Changing a minibinder against jerboa interleukin-1

The target was interleukin-1 from Jaculus jaculus: MCSLPMARYYIIKDADQKSLYIRDGHLLVGDPDSDNCSAEKICVLPNRGLDRTKVPIFLGIQGGSRCLACVKTREGPSLQLEDVNIEDLYKGGEQATRFTFFQSSLGSAFRLEAAAFPGWFLCGPSEPQQPVQLTKDSEPLAHTEFYFEQSR

The starting design was a 67-residue minibinder: MKPYAKMLEYLEPRVEKSGNEELYRLFDEADYIFWEIVLEKPQQQERERKLREMIRLMIRIIEILAQ

Predicted structure:
Amino acid sequence: MCSLPMARYYIIKDADQKSLYIRDGHLLVGDPDSDNCSAEKICVLPNRGLDRTKVPIFLGIQGGSRCLACVKTREGPSLQLEDVNIEDLYKGGEQATRFTFFQSSLGSAFRLEAAAFPGWFLCGPSEPQQPVQLTKDSEPLAHTEFYFEQSR
Amino acid sequence: MKPYAKMLEYLEPRVEKSGNEELYRLFDEADYIFWEIVLEKPQQQERERKLREMIRLMIRIIEILAQ
């Protein structure tokens, strides 16, 4: 608690240069220009309550006022957007697990594993302009590789 | 990056117990560099420069703790 962690902002793209962006309150993967949108600046903040070697992070949108959360639904693990200030998550410890992703390197790309659901990863489906989702590692057509671009 | 993460994990509680504001600033700066490297994947030359600075900061923390 010496000081507050500093958030960083990235444009997140997949291997096909499709970007994460917001349309009508939904986080999509695709070409934002086709929807008269801009790529979303994703707010990234470390989860200092967990082992650094796992690269635990929170992901926010709209300046960190909403965060990506991994929750169990009747259909299984699902990605949702919750109205939580990302800066408040550093206080939460174990209660922050649904907001935590483990970032791992894969070549020059990253994968984002849901801490709440081991073996489930953030993905964009093949079809453009579709919601970002969670998928099992075993899904061969899922696009789980992302690139972080500085948005400064 | 595992060795650097382990060193930060080792230093963090010692810095927190110290009550020393200079140590807080040094640690936060080293930790900030750690996250820059892992999140941004800088090119080799820039990565090496950042690692040298992080190491310098961690050595300085150790020196002060040893006083």
């Amino acid at each position: 608690m010496c000081s507050l962690p500093m958030a960083r902002y990235y444009i997140i793209k997949d291997a096909d240069q499709k970007s994460l962006y917001i349309r009508d309150g939904h986080l999509l993967v695709g070409d934002p220009d086709s929807d008269n949108c801009s790529a979303e600046k994703i707010c990234v903040l470390p989860n200092r309550g967990l082992d650094r070697t796992k690269v635990p992070i929170f992901l926010g949108i709209q300046g960190g006022s909403r965060c990506l959360a991994c929750v169990k639904t009747r259909e299984g693990p699902s990605l949702q957007l919750e109205d939580v200030n990302i800066e408040d998550l550093y206080k939460g410890g174990e209660q922050a697990t649904r907001f935590t992703f483990f970032q791992s390197s894969l070549g020059s790309a990253f994968r984002l594993e849901a801490a709440a659901f081991p073996g489930w990863f953030l993905c964009g489906p093949s079809e453009p302009q579709q919601p970002v989702q969670l998928t099992k590692d075993s899904e061969p057509l899922a696009h789980t590789e992302f690139y972080f671009e500085q948005s400064r | 990056m595992k060795p650097y993460a382990k060193m930060l994990e080792y230093l963090e509680p010692r810095v927190e117990k110290s009550g020393n504001e200079e140590l807080y600033r040094l640690f936060d700066e080293a930790d900030y560099i750690f996250w820059e490297i892992v999140l941004e994947k800088p090119q080799q030359q820039e990565r090496e420069r950042k690692l040298r600075e992080m190491i310098r900061l961690m050595i300085r923390i150790i020196e002060i703790l040893a006083q």

Every structure and binding outcome described here was computed, and none was measured.

1. The starting design was the first reference, meaning the best design so far. F27->L/E36->K/E40->L changed its second helix, where F27 grazed target R52, E36 lay against target R8, and E40 formed a salt bridge with R8 and a hydrogen bond to target Y10. The prediction was a worse binder, and the variant was dropped. L27 had no stable contact, K36 only brushed target Q150, and L40 rested on Y10 and Q150. Losing the polar bonds at position 40 may have contributed.

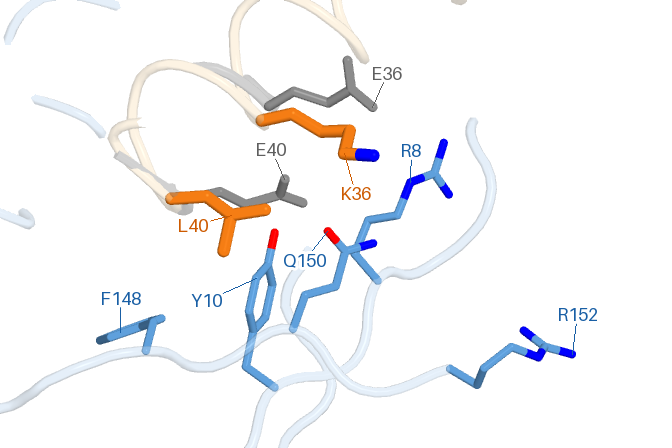
E40->L and E36->K near target R8, Y10 and Q150, with old side chains in gray, new ones in orange and target residues in blue. Throughout, dashed lines are the polar contacts of just the one model drawn; only those that persist from model to model count as bonds in the text.

2. A5->S/E9->L/E12->D altered the first helix. A5 touched target R52, E9 sat near the like-charged target D51, and E12 formed a salt bridge with R52. For predicted binding, the combination was detrimental. The variant could not be placed reliably on the target, so there were no contacts to explain the result.

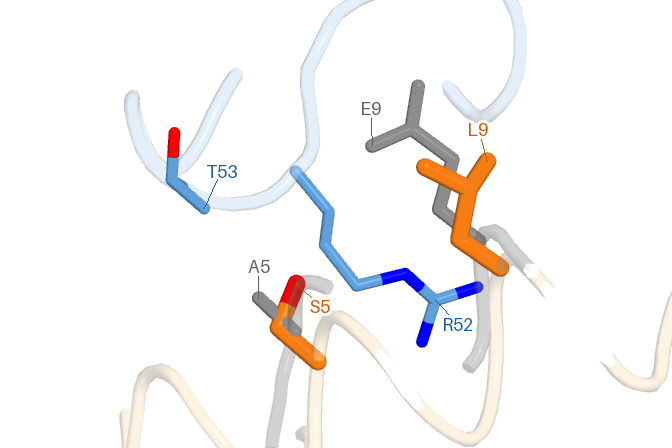
A5->S and E9->L beside target R52 and T53.

3. V38->H replaced a second-helix valine that rested against target V55. Compared with the reference, its predicted binding was worse. H38 still reached V55, but binder K2, A5 and E36 lost their contacts with target T53, R52 and R8, respectively. A larger, more polar ring probably fitted this hydrophobic spot poorly and shifted the binder.

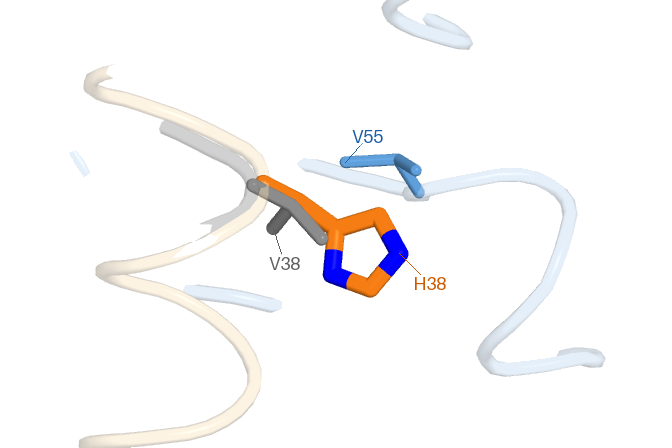
V38->H next to target V55.

4. E9->N removed, on its own, the negative charge near target D51. The result was a better predicted binder, which became the reference. N9 hydrogen-bonded to target D51 and R52, including the R52 backbone, although binder K41 lost contact with target S105. A neutral amide can both donate and accept hydrogen bonds, so it likely turned a repulsion into a good match for this loop.

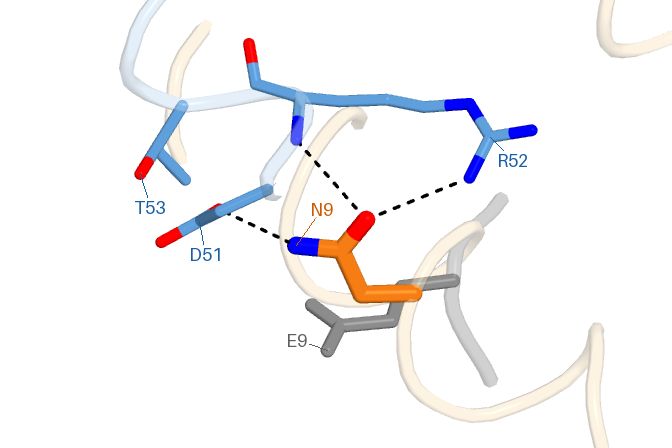
E9->N with target D51, R52 and T53.

5. W35->Y changed a second-helix tryptophan that lay across target P46, V55, P56 and I57. The change was predicted to benefit binding and was carried forward. Y35 kept only the contacts with P46 and V55, so the contacts did not explain the gain. The smaller aromatic ring may have settled more easily on this hydrophobic patch.

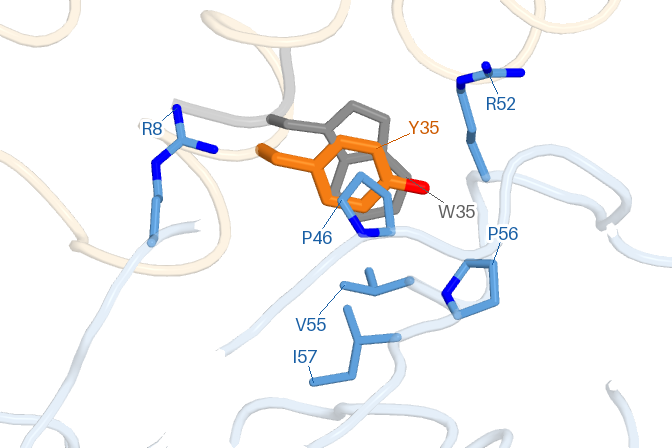
W35->Y among target P46, V55, P56 and I57.

6. A5->S/F27->Y/E40->S added hydroxyl groups at separate sites. A5 had touched target R52 and T53, F27 had touched target M1 and R52, and E40 had bonded to target R8 and Y10. Against the reference, computed binding was far worse. Y27 gained a hydrogen bond to R52, but S5 was barely in contact and S40 merely skimmed target F110. Binder N9 also lost its bonds to target D51 and the R52 backbone. Weakening both sites probably outweighed the gains, though no single change could be blamed.

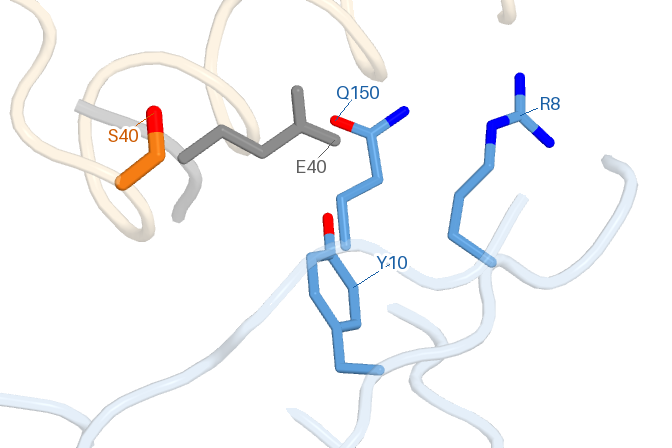
E40->S near target R8, Y10 and Q150.

7. A5->D put an acid in place of the small side chain against target R52 and T53. The prediction was a far worse binder. D5 formed a salt bridge with R52, but it also sat near the negative target D51, and binder N9 again lost its bonds to D51 and the R52 backbone. Those bonds had also vanished in the variant with S5, suggesting that a larger or polar group here unsettled its neighbor.

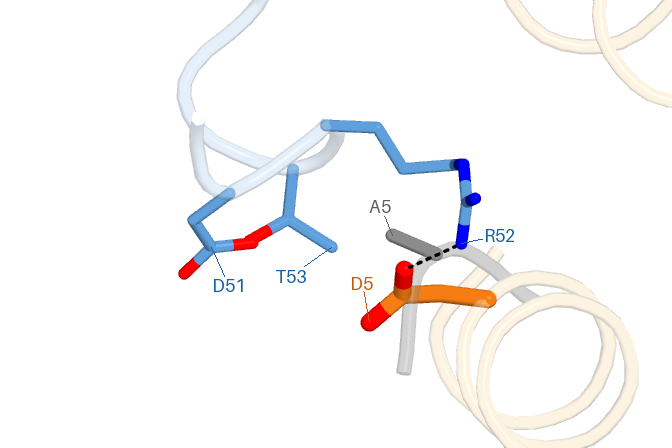
A5->D with target D51, R52 and T53.

8. E16->G/F27->R/Y35->K replaced E16, which touched target M1, F27, which touched M1 and target R52, and Y35, which covered target P46 and V55. The set was predicted to be strongly detrimental to binding. G16 made no lasting contact, R27 sat beside the like-charged target R48, and K35 lay on target V44 and P46. Binder D28 lost its bonds to target S3 and R48 and met target Y90 instead. Charge repulsion, loss of the aromatic ring at 35 and a helix loosened by glycine were all plausible causes.

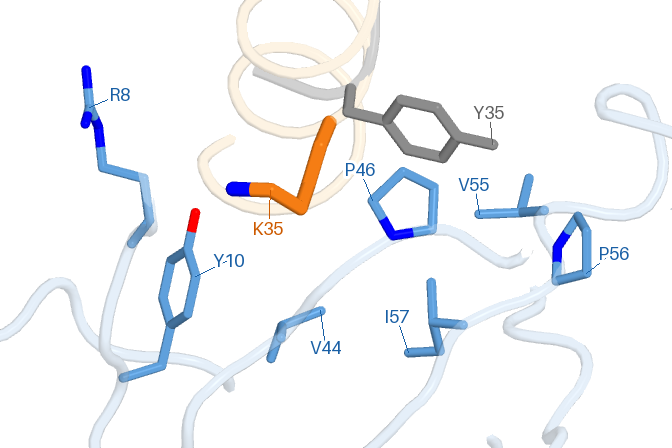
Y35->K near target V44, P46 and V55.

9. V38->L enlarged the side chain facing target V55 while keeping it hydrophobic. Binding was predicted to be worse than for the reference. L38 still touched V55, and the contacts offered no explanation. Since histidine had also fared worse, valine's compact shape probably mattered here.

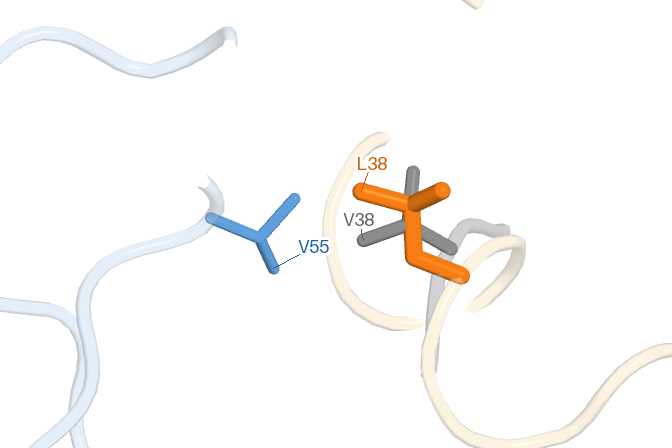
V38->L next to target V55.

10. E40->N/K41->R/I59->N changed the end of the second helix, the following loop and the third helix. E40 had bonded to target R8 and Y10, K41 had hydrogen-bonded to the backbone of target G107 and touched target F110, and I59 had no stable target contact. This gave a better predicted binder and the new reference. N40 gave up the salt bridge but kept the Y10 hydrogen bond and reached target Q150. R41 kept the lysine's contacts and added a bond to the backbone of target S108, while N59 stayed off the interface. Arginine's broad, hydrogen-donating tip may have suited that target loop, but no change was tested alone.

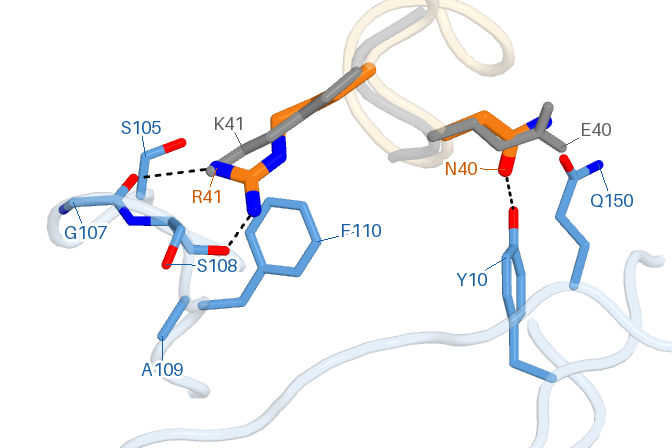
K41->R and E40->N with target Y10, G107, S108, F110 and Q150.

11. D31->P removed a mid-helix aspartate that formed salt bridges with target R48 and R52. The predicted effect on binding was severely detrimental. P31 only grazed R52, binder D28 lost its bonds to target S3 and R48, and binder Y32 lost its backbone bond to target R8. Proline lacks both the charge and the backbone NH that a helix needs, so it probably removed an anchor and distorted its surroundings.

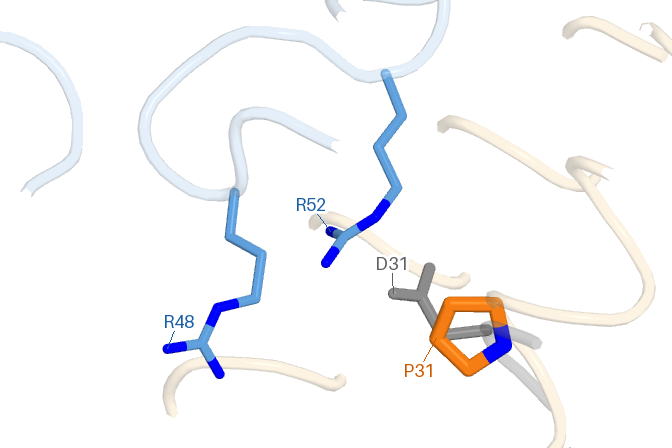
D31->P facing target R48 and R52.

12. K2->R/E12->V/E53->R replaced K2, which brushed target T53, E12, which formed salt bridges with target R48 and R52, and E53, which lay off the interface in the third helix. Predicted binding was about equivalent, and the reference was kept. R2 settled against T53, V12 hardly reached R52, and binder R53 made no stable contact. Binder N9 and R41 lost hydrogen bonds to target R52 and G107, respectively. Either the E12 bridges were worth little or gains elsewhere offset their loss.

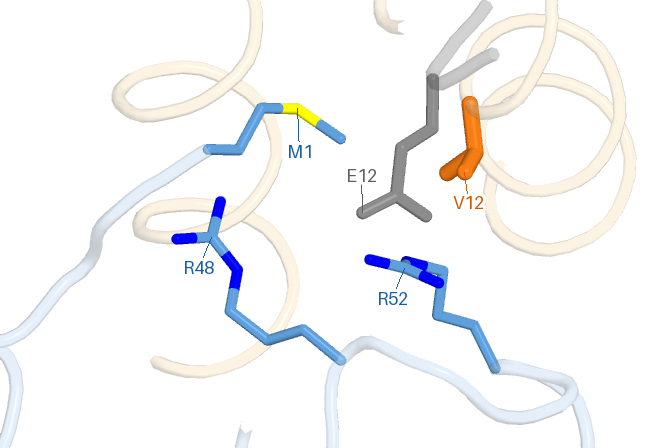
E12->V near target M1, R48 and R52.

13. K17->A/E36->A/E53->R changed K17 and E53, neither of which held the target, and E36, which was only in light contact with target R8. The prediction showed essentially no change in binding, so the reference stood. A36 still brushed R8, binder A17 and R53 stayed clear of the target, and binder L39 gained contact with target Y10. These positions apparently contributed little.

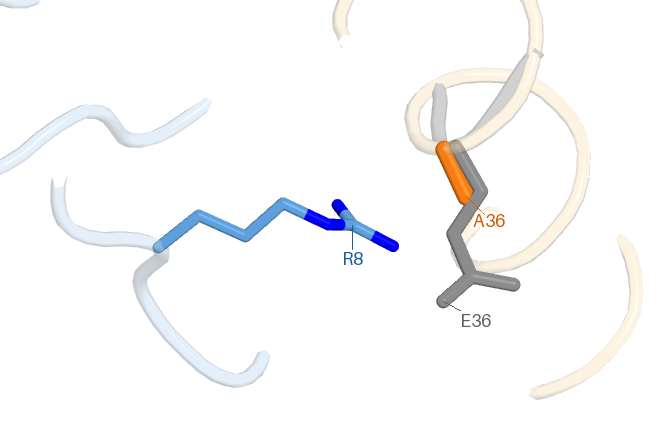
E36->A beside target R8.

14. E36->A alone shortened the side chain that skimmed target R8. For predicted binding it was roughly neutral, and it was not kept. A36 remained in slight contact with R8. Binder L39 gained target Y10, while binder Y24 and N40 lost target M1 and Q150, respectively. The acid at 36 seemed dispensable despite the arginine nearby.

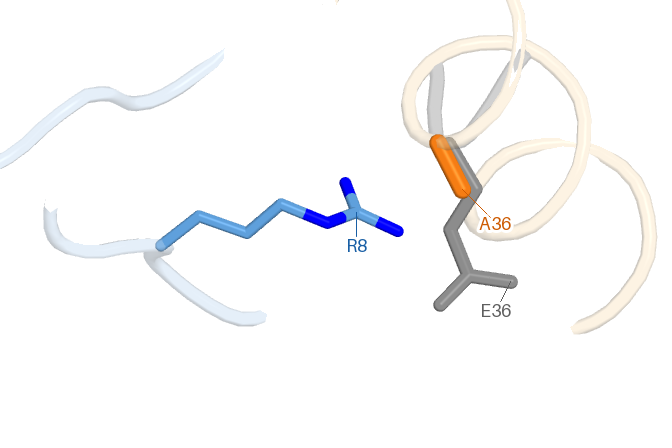
E36->A on its own, with target R8.

15. N9->H replaced the amide that hydrogen-bonded to target D51 and R52. Against the reference, binding was predicted to be far worse. H9 made none of those bonds and only grazed R52, while binder A5 and N40 lost contact with target T53 and Q150, respectively. Histidine can form hydrogen bonds too, so asparagine's size and geometry were probably what this loop required.

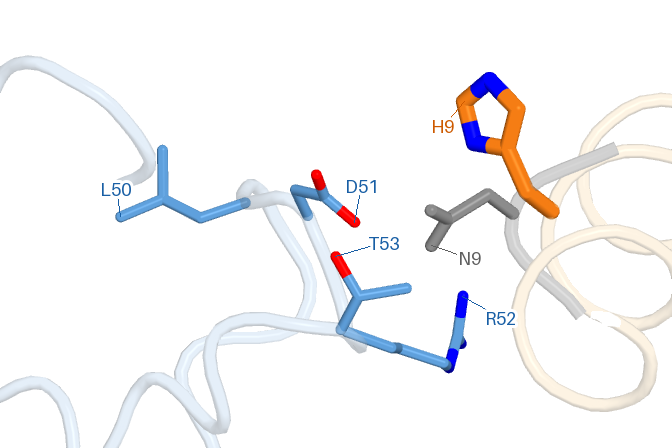
N9->H with target L50, D51, R52 and T53.

16. E12->V alone removed the acid that bridged target R48 and R52. Predicted binding was about unchanged, and the reference stayed. V12 made only glancing contact with R52, and binder N9 lost a hydrogen bond to it. Meanwhile binder Y35 gained contact with R52, and binder E36 formed a salt bridge with target R8. The E12 bridges appeared expendable, perhaps because binder D31 engaged the same arginines.

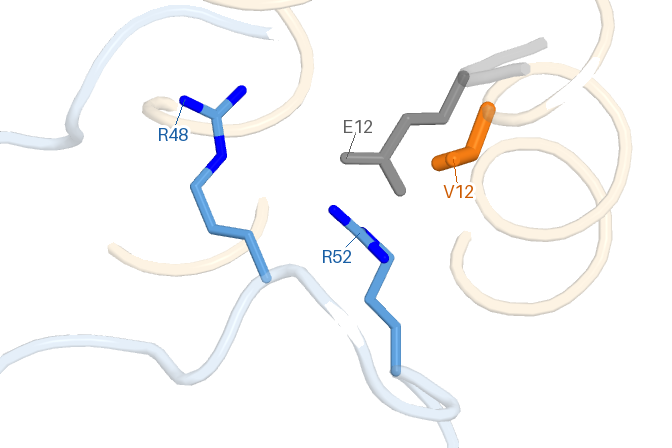
E12->V facing target R48 and R52.

17. E16->R/Y32->L/N40->R replaced E16, which brushed target C2, Y32, which lay on target M6 and R8 and bonded to R8 through the backbone, and N40, which hydrogen-bonded to target Y10 and touched Q150. The combination was predicted to be detrimental to binding and was dropped. R16 had no stable contact, and L32 only skimmed target P5 and Y90. R40 traded the Y10 bond for one to Q150 and came near the like-charged R8, while binder D28 lost its bond to target S3. The repulsion and the lost tyrosine contacts were both likely costs.

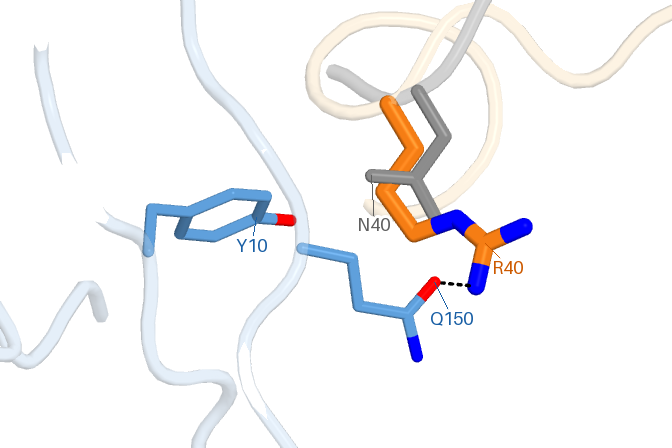
N40->R with target Y10 and Q150.

The best design was variant 10, which carried E9->N/W35->Y/E40->N/K41->R/I59->N. It had a confidently modelled interface and was predicted to bind far better than the start.

Its sequence was: MKPYAKMLNYLEPRVEKSGNEELYRLFDEADYIFYEIVLNRPQQQERERKLREMIRLMNRIIEILAQ

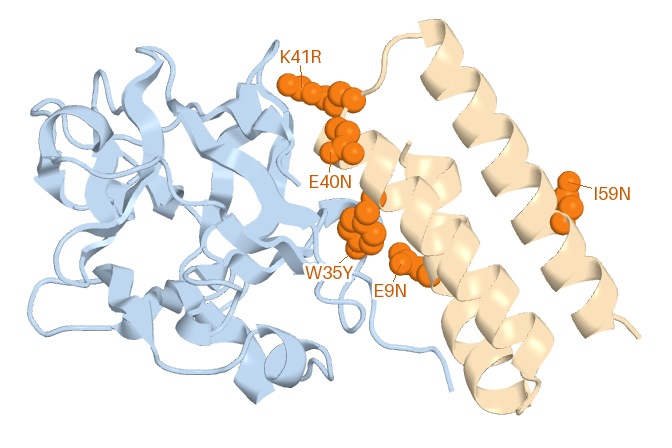
The final complex, with the target in pale blue, the binder in pale orange and side chains that differ from the start as orange spheres.

The predictions favored a binder organized around target R48, D51 and R52. Binder D31 paired with both arginines, supported by D28 at target R48 and S3. N9 supplied a neutral amide for D51 and R52, with a small alanine beside it at 5. On the hydrophobic patch at target P46 and V55, moderate size did best: tyrosine at 35 and valine at 38.

Further along, the favored design had Y32 against target M6 and R8, a hydrogen bond from N40 to target Y10, and R41 on the backbone of target G107 and S108. The evidence for these, and for keeping F27, came only from combined changes. The acids at binder positions 12 and 36 could each be removed with little predicted effect.

The predictions argued against acids at 5 or 9 near target D51, histidine at 9, proline at 31 and larger side chains at 38. Less certainly, they disfavored positive charges beside target R8 or R48.